# Substitutions in a nanobody against Bacteriovoracales LolA

The surface this nanobody covers is made mostly of β-strands and their adjoining loops, with hydrophobic side chains lying among charged and polar ones. It belongs to LolA, the outer membrane lipoprotein carrier protein, from Bacteriovoracales. All structures and binding effects here are computed estimates that have not been tested experimentally.

Target sequence: MKKLLPILMISNMALGFVPRSFSTQYKQIVKNQLTGTPKESTGRFDYEYPGKLRLEQKGSDALVYVTNEKTTWISRDGFMPGDPAEIIIHKGSDKGLSNFFDLLKNGLKSNKNYKVKDGDNYSVLVFSETSVKSTGVVETKLTFKKGKKEFSNITSIDINYADGKVVKLELSNVKNESFQAKHFILNVPKNANVSYQ

Starting binder, a 121-residue VHH: EVQLVESGGGLVQPGGSLRLSCAASGFNIFDIGDGWFRQAPGQEREFVAAISRRVGAADYSDSAEGRFTISRDNAKNTVYLQMNSLKPEDTGVYFCARELLLFYPDYEIVWGQGTQVTVSS

This is the structural model for those sequences.
């Protein structure tokens, strides 16, 4: 009688600490540049290894930020409803969140990019000199819910940059998802105000 | 390149009013907010007021709240500071500032050259 062959899941090769691709909601907390008080920003972002990120920020500082290994776009609405979109285009990938998550695929074990110091519900990553030069990040603290230290259990990420900047990200509703390549390309309307940098 | 030019300063008696203007020139699509700071001789520059670009939400220092009002005219690319019930301790050079997004999440502040406000009888 016929036997069914087991189906192998090709995607199992991507089992790192960070999913190969995911979506999340976020709250970002940084020091307000004008007042010196904490500034909160909220939105969502989608990540795909390597170096791809689409971020959509809500509220008074709303923007769309898209990067891949070749190009970075930053888009905002015009001043008034109906005004053309305002878009900056940069060559190359940026050194921001997409590069940070690329490095996190190495997980919570010390490696050539960072050493890991564990605590009860957190891990601290101390970056190597080479990784600091390439990313600008000197130290990161990952905080977890009770249970296993898995990416899906991260509640916050504190990122200390070499220039002294500190960014706190609170993640929620993290979902493993796949994306089409066009998801990490910004569609630029013909009437947009575009600056190339 | 964004440039900021303040105007509207001057000499006023205690209890008086002044309206400061900050005209922005040059192009940068990523301004995210504007603010006013002031500096008295021998003191550090201090925060007075800020306003977000899109929603117009305002924030004030303790000394400014209730007396000063920040506003923005996007069509003229101009930010205002209406200062009422002025006191001698409000004397100083008033600077306009604009917060610009460079790369997410990096920010830059552009400063004007300042306008003098003197409150004395």
């Amino acid at each position: 009688m016929k036997k069914l062959l087991p189906i192998l899941m090709i995607s199992n090769m991507a089992l790192g600490f960070v999913p190969r691709s995911f979506s999340t909601q976020y709250k970002q907390i940084v020091k307000n540049q004008l007042t010196g008080t904490p500034k909160e920003s909220t939105g969502r972002f989608d990540y795909e290894y390597p170096g791809k990120l689409r971020l959509e920020q809500k509220g008074s500082d709303a923007l769309v930020y898209v990067t891949n290994e070749k190009t970075t776009w930053i888009s905002r609405d015009g001043f008034m409803p109906g005004d053309p979109a305002e878009i900056i285009i940069h060559k190359g990938s940026d050194k921001g969140l997409s590069n940070f998550f690329d490095l996190l695929k190495n997980g919570l074990k010390s490696n050539k990019n960072y050493k890991v110091k564990d605590g009860d519900n957190y891990s601290v990553l101390v970056f190597s000199e080479t990784s600091v030069k390439s990313t600008g990040v000197v130290e990161t603290k990952l905080t977890f819910k009770k249970g296993k230290k898995e990416f899906s259990n991260i509640t916050s990420i504190d990122i200390n940059y070499a220039d002294g900047k500190v960014v706190k990200l609170e993640l929620s509703n993290v979902k493993n998802e796949s994306f089409q390549a066009k998801h990490f390309i910004l569609n630029v309307p013909k009437n947009a105000n575009v600056s190339y940098q | 390149e964004v440039q900021l030019v303040e105007s509207g300063g001057g000499l006023v008696q205690p209890g008086g009013s002044l309206r400061l203007s900050c005209a922005a020139s040059g192009f940068n699509i990523f301004d995210i907010g504007d603010g006013w700071f002031r500096q008295a001789p021998g003191q550090e520059r201090e925060f007075v007021a800020a306003i977000s670009r899109r929603v117009g939400a305002a924030d004030y220092s303790d000394s400014a709240e209730g007396r000063f009002t920040i506003s923005r005219d996007n069509a003229k690319n101009t930010v205002y500071l209406q200062m009422n019930s002025l006191k001698p301790e409000d004397t100083g050079v008033y600077f306009c500032a604009r917060e610009l997004l460079l790369f997410y999440p990096d920010y830059e502040i552009v400063w004007g050259q300042g306008t003098q406000v003197t409150v004395s009888s």

Numbering is sequential along each chain and follows no antibody scheme. Each mutant is made from, and compared with, the best design so far, called the template.

## 1. D31H

With D31H, the binder is predicted to bind much as before. The substitution replaces a CDR1 carboxylate with a mostly neutral imidazole. Neither version docks reliably, so there are no contacts to compare, and the starting design remains the template.

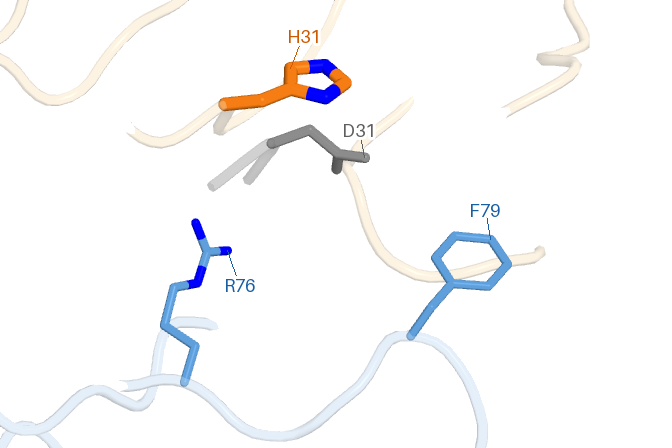
D31H with target Arg76 and Phe79, showing the old side chain in gray, the new in orange and target residues in blue. The close-ups each come from a single predicted structure, whose polar contacts are dashed; the description keeps to bonds found in a majority of the models.

## 2. L102F+Y107H+I109F

For L102F+Y107H+I109F, predicted binding deteriorates versus the template. CDR3 exchanges two aliphatic side chains for aromatic rings and a tyrosine for histidine. Without a dependable pose the cause is unclear, and none is kept.

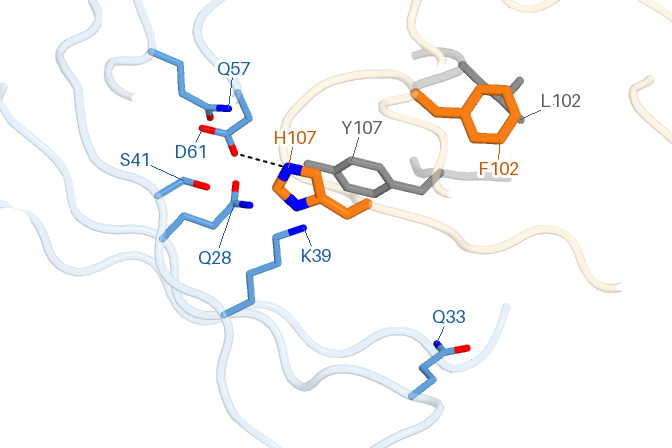
L102F and Y107H with target Gln28, Gln33, Lys39, Ser41, Gln57 and Asp61.

## 3. D59R

D59R weakens modeled binding to the target. A short acidic side chain in CDR2 becomes long and basic, but the binder's placement is too uncertain to tie the loss to a contact. The template keeps Asp59.

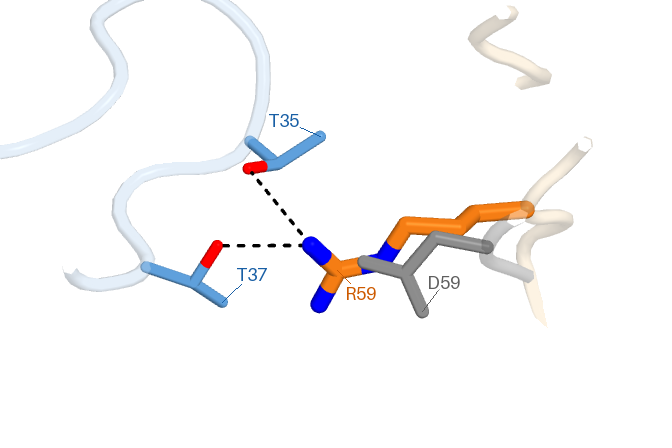
D59R with target Thr35 and Thr37.

## 4. R54Y

Taken alone, the R54Y mutant is expected to bind about as tightly as the template. Trading a positive charge in CDR2 for an aromatic ring leaves the pose unresolved, and the binder retains Arg54.

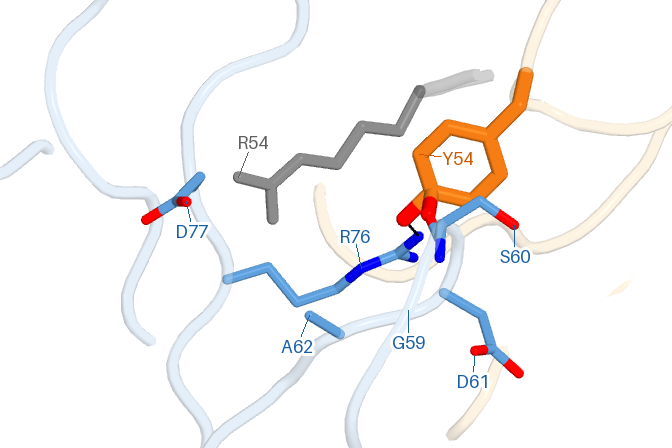
R54Y with target Gly59 to Ala62, Arg76 and Asp77.

## 5. F27Y

The F27Y mutant is a stronger predicted binder than the template. With one added hydroxyl in CDR1, the binder now adopts a defined pose. Its Tyr27 has no consistent partner on the target, however, so direct contacts do not explain the gain. This mutant becomes the template.

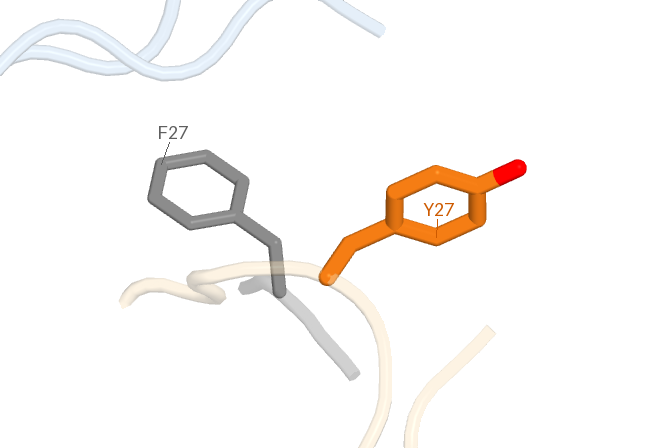
F27Y, with the old binder superposed on the new pose and no target residue near enough to draw.

## 6. E99D

If you make E99D, predicted binding goes down sharply. In the template, Glu99 of CDR3 rests against target Leu34, whereas the mutant cannot be placed reliably. Aspartate keeps the charge but is one methylene shorter, which suggests that reach matters here. The binder keeps Glu99.

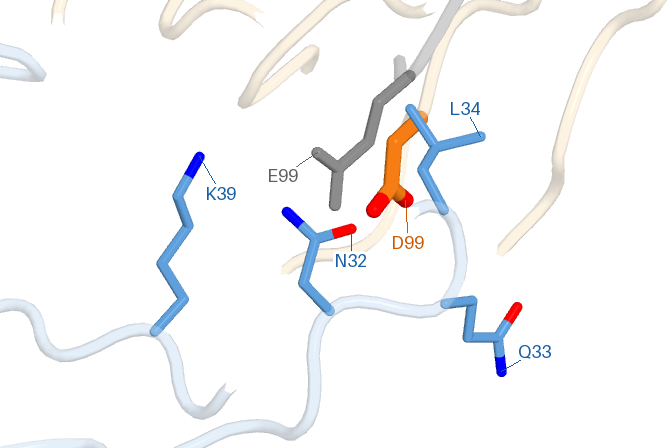
E99D with target Asn32, Gln33, Leu34 and Lys39.

## 7. F30I+I32Q

With F30I+I32Q, the binder is predicted to bind far more avidly. In CDR1, Phe30 lies against target Ile74, Arg76 and Ile88, while its replacement makes no lasting contact. Binder Ile32 only grazes target Lys39, but Gln32 hydrogen-bonds to target Arg76, a natural pairing of amide and guanidinium.

Elsewhere, binder Tyr27 settles onto target Ile88 and Gln197. Binder Arg54 leaves the like-charged target Arg76 and loses its hydrogen bonds to the target backbone at Asp77 and Gly78, while binder Arg53 takes over the one to Asp77. The gain may reflect this whole rearrangement and cannot be assigned to either substitution. Both carry forward.

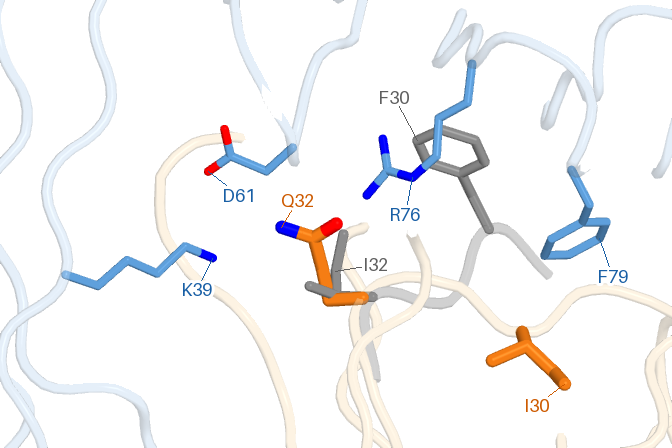
F30I+I32Q with target Lys39, Asp61, Arg76 and Phe79, the old binder superposed on the new pose.

## 8. I30L+D31G

For I30L+D31G, computed binding deteriorates greatly. Binder Leu30 gains packing against target Ile74, Arg76 and Ile88. Binder Gly31 preserves the backbone hydrogen bond to that arginine but loses the aspartate's salt bridge, and CDR3 sheds contacts with target Tyr65, Ile74 and Lys95. The lost charge pair and a more flexible CDR1 may outweigh the new packing. The template stands.

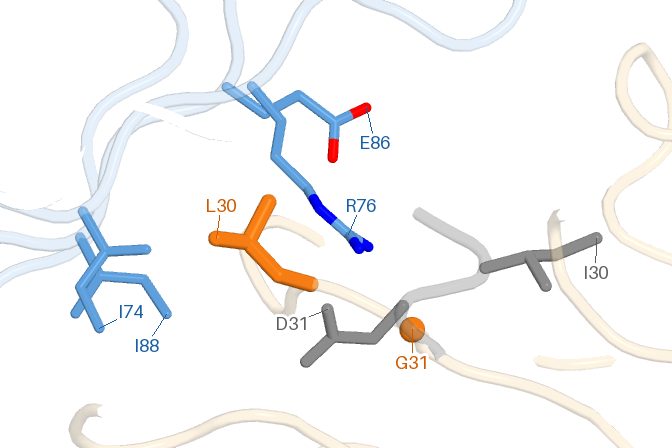
I30L+D31G with target Ile74, Arg76, Glu86 and Ile88, the old binder superposed on the new pose.

## 9. F103I+Y104F+Y107D

F103I+Y104F+Y107D severely weakens predicted binding. In the template's CDR3, Phe103 leans on target His90 and Lys95, and the backbone of Tyr107 hydrogen-bonds to target Gln33. Binder Tyr104 nestles among target Gln28, Leu55, Tyr65 and Leu97, hydrogen-bonding to the glutamine. The mutant removes two rings and the Tyr104 hydroxyl, adds a charge, and has no trustworthy pose. The individual effects cannot be separated, and all three are dropped.

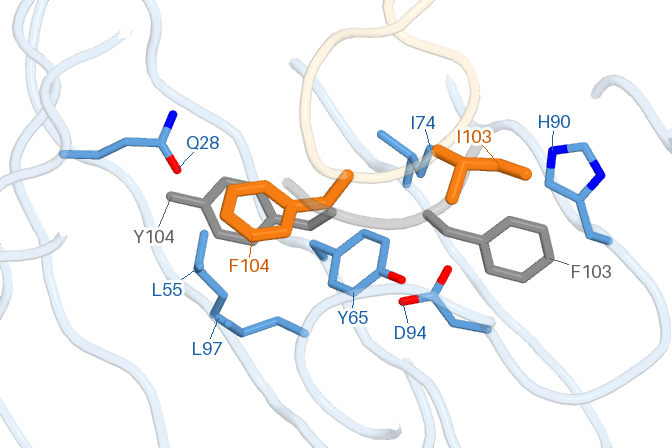
F103I and Y104F with target Gln28, Leu55, Tyr65, Ile74, His90, Asp94 and Leu97.

## 10. R53F+Y104L

The R53F+Y104L mutant is expected to bind less tightly than the template. In CDR2, Phe53 still covers target Arg76 and Phe79 and avoids a like-charge pairing, but it cannot hydrogen-bond to the backbone of target Asp77. Binder Arg54 now approaches target Arg76 instead. Binder Leu104 retains packing with target Leu55 and Tyr65 but loses it with Gln28 and Leu97, along with the Gln28 hydrogen bond. These losses may add up, and the pair is not adopted.

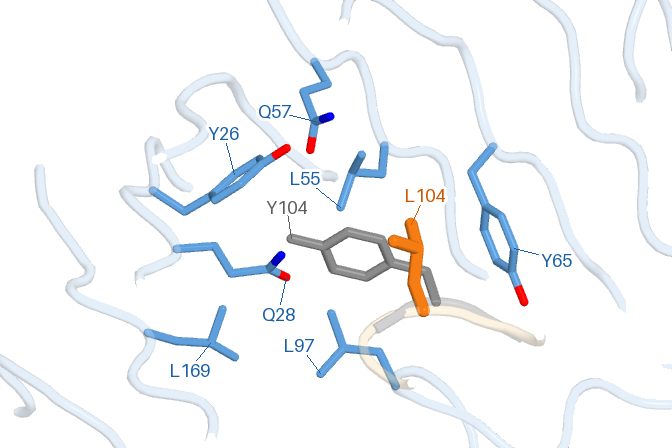
Y104L with nearby target residues, including Gln28, Leu55, Tyr65 and Leu97.

## 11. Y27F+L102V+Y104L

The Y27F+L102V+Y104L mutant is a much weaker predicted binder than the template. Binder Tyr27 rests on target Ile88, Ser195 and Gln197, whereas phenylalanine only brushes Gln197. Binder Val102 loses the leucine's packing with target Gln197 and its backbone hydrogen bond to target His90. Binder Leu104 again gives up target Gln28. The interface seems to thin at several points at once, and the template is unchanged.

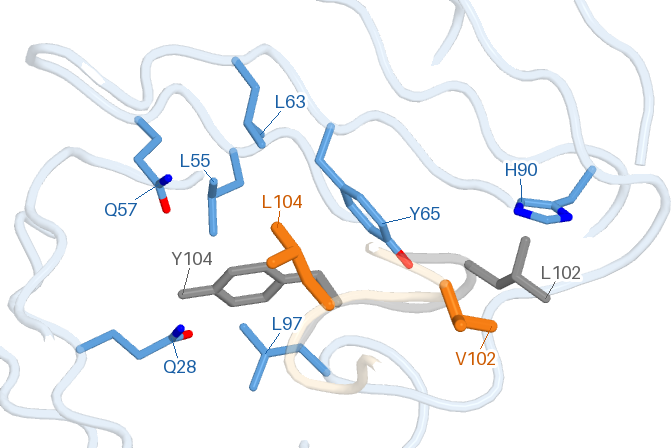
L102V and Y104L with target residues including Gln28, Leu55, Tyr65, His90 and Leu97.

## 12. R53D+L101Y

If you make R53D+L101Y, modeled binding falls steeply. The local contacts do not explain this: binder Asp53 forms a salt bridge with target Arg76, and Tyr101 in CDR3 extends its packing from target Ile74 to Leu63 and Tyr65. However, binder position 53 releases target Asp77 and Phe79, and other contacts with target Leu34, Ile88 and His90 disappear. Accommodating the pair may disturb the wider interface, and neither is kept.

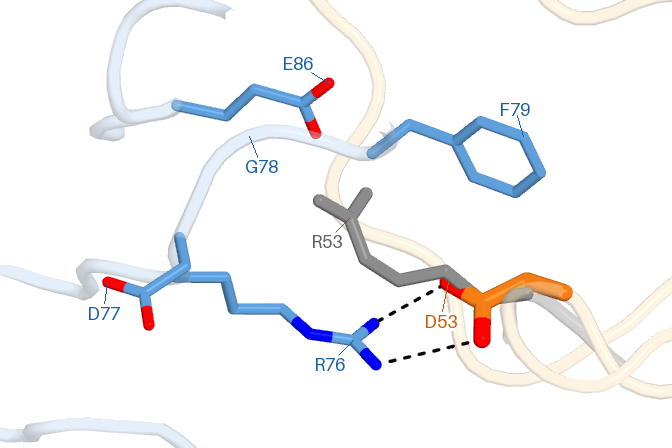
R53D with target Arg76, Asp77, Gly78, Phe79 and Glu86.

## 13. G35H+Y104R

With G35H+Y104R, the binder is predicted to bind far less avidly and no longer docks convincingly. Histidine adds bulk where Gly35 of CDR1 just skims target Leu34. Arginine brings a charge to the largely hydrophobic site that binder Tyr104 fills, by target Leu55, Tyr65 and Leu97. Either could be responsible, and both are discarded.

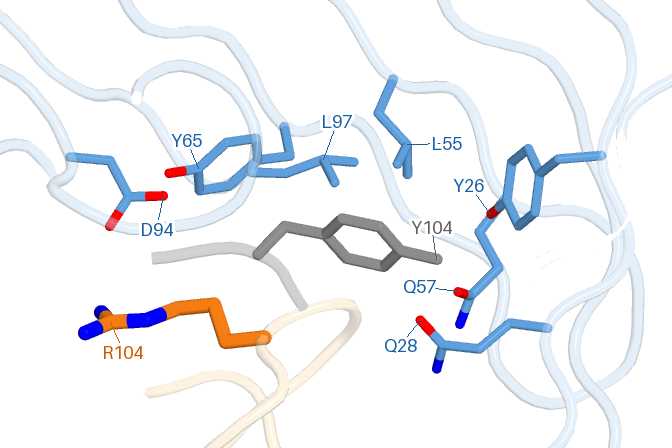
Y104R with target residues including Gln28, Leu55, Tyr65, Asp94 and Leu97.

## 14. I109L

For I109L, predicted binding improves over the template. Ile109 in CDR3 touches target Gln33, while leucine reaches both Gln33 and Leu34. Moving the side-chain branch outward probably fits this target loop better, although binder Pro105 loses its contact with target Leu97. I109L joins the template.

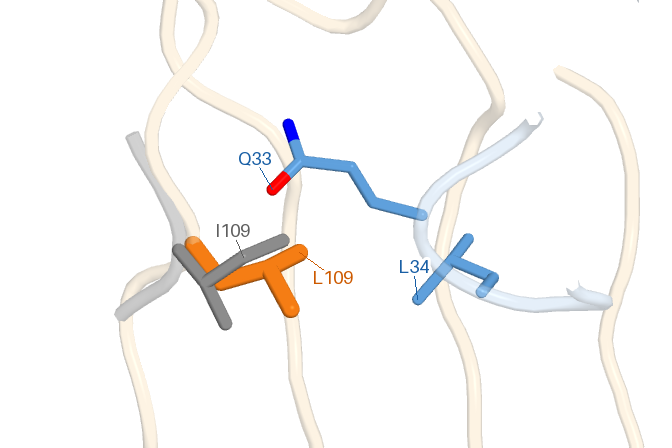
I109L with target Gln33 and Leu34.

## 15. R53L+Y104L+D106F

R53L+Y104L+D106F strengthens predicted binding. Binder Leu53 stays on target Phe79, losing both the like-charge pairing with target Arg76 and the hydrogen bond to target Asp77, while binder Arg54 moves near Arg76. Binder Leu104 gives up target Gln28 but keeps packing and backbone hydrogen bonds with target Tyr65 and Leu97, plus packing with Leu55. Phe106 in CDR3 forfeits a salt bridge to target Lys165, remains on Tyr161 and adds Gly96.

Y104L also appears in mutants 10 and 11, which fare worse, so the gain probably depends on its companions. All three substitutions carry forward.

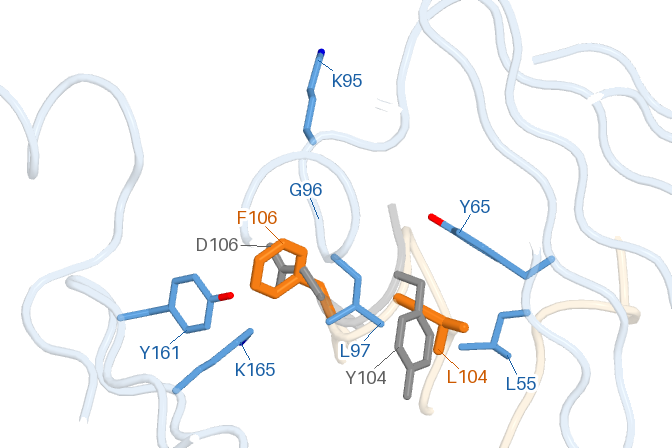
Y104L and D106F with target Leu55, Tyr65, Lys95, Gly96, Leu97, Tyr161 and Lys165.

## The resulting design and the target's preferences

Mutant 15 is the best overall, with far stronger predicted binding than the start and a confidently modeled interface. It carries F27Y+F30I+I32Q+R53L+Y104L+D106F+I109L.

Final sequence: EVQLVESGGGLVQPGGSLRLSCAASGYNIIDQGDGWFRQAPGQEREFVAAISLRVGAADYSDSAEGRFTISRDNAKNTVYLQMNSLKPEDTGVYFCARELLLFLPFYELVWGQGTQVTVSS

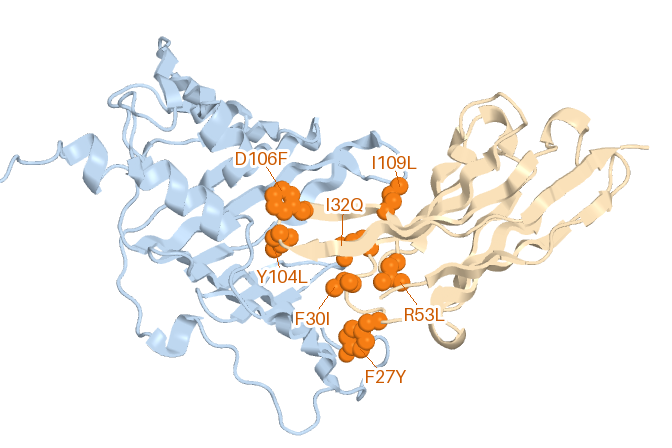
The whole final complex, with the target pale blue, the binder pale orange and side chains that differ from the start as orange spheres.

The predictions favor a largely hydrophobic CDR3. Its Leu101 meets target Ile74, Phe103 meets target Thr72, His90 and Asp94, Leu104 meets target Leu55, Tyr65 and Leu97, and Phe106 meets target Gly96 and Tyr161. Target Leu34 is surrounded by binder Phe37, Phe47, Ala50, Glu99 and Leu109. Single substitutions support leucine over isoleucine at binder position 109, and glutamate over aspartate at 99, where it also pairs with target Lys39.

In CDR1, the predictions favor Tyr27 against target Ile88, and Ile30 together with Gln32. In CDR2, Leu53 suits target Phe79 in the combination tested.

The models argue against shortening binder Glu99 and, less certainly, against arginine at binder position 59. On evidence from combined substitutions only, they also discourage glycine at 31, bulk at 35 or 101, charge at 104, and removing the rings at 103 and 107. A new salt bridge or extra packing does not ensure better predicted binding when contacts elsewhere are lost.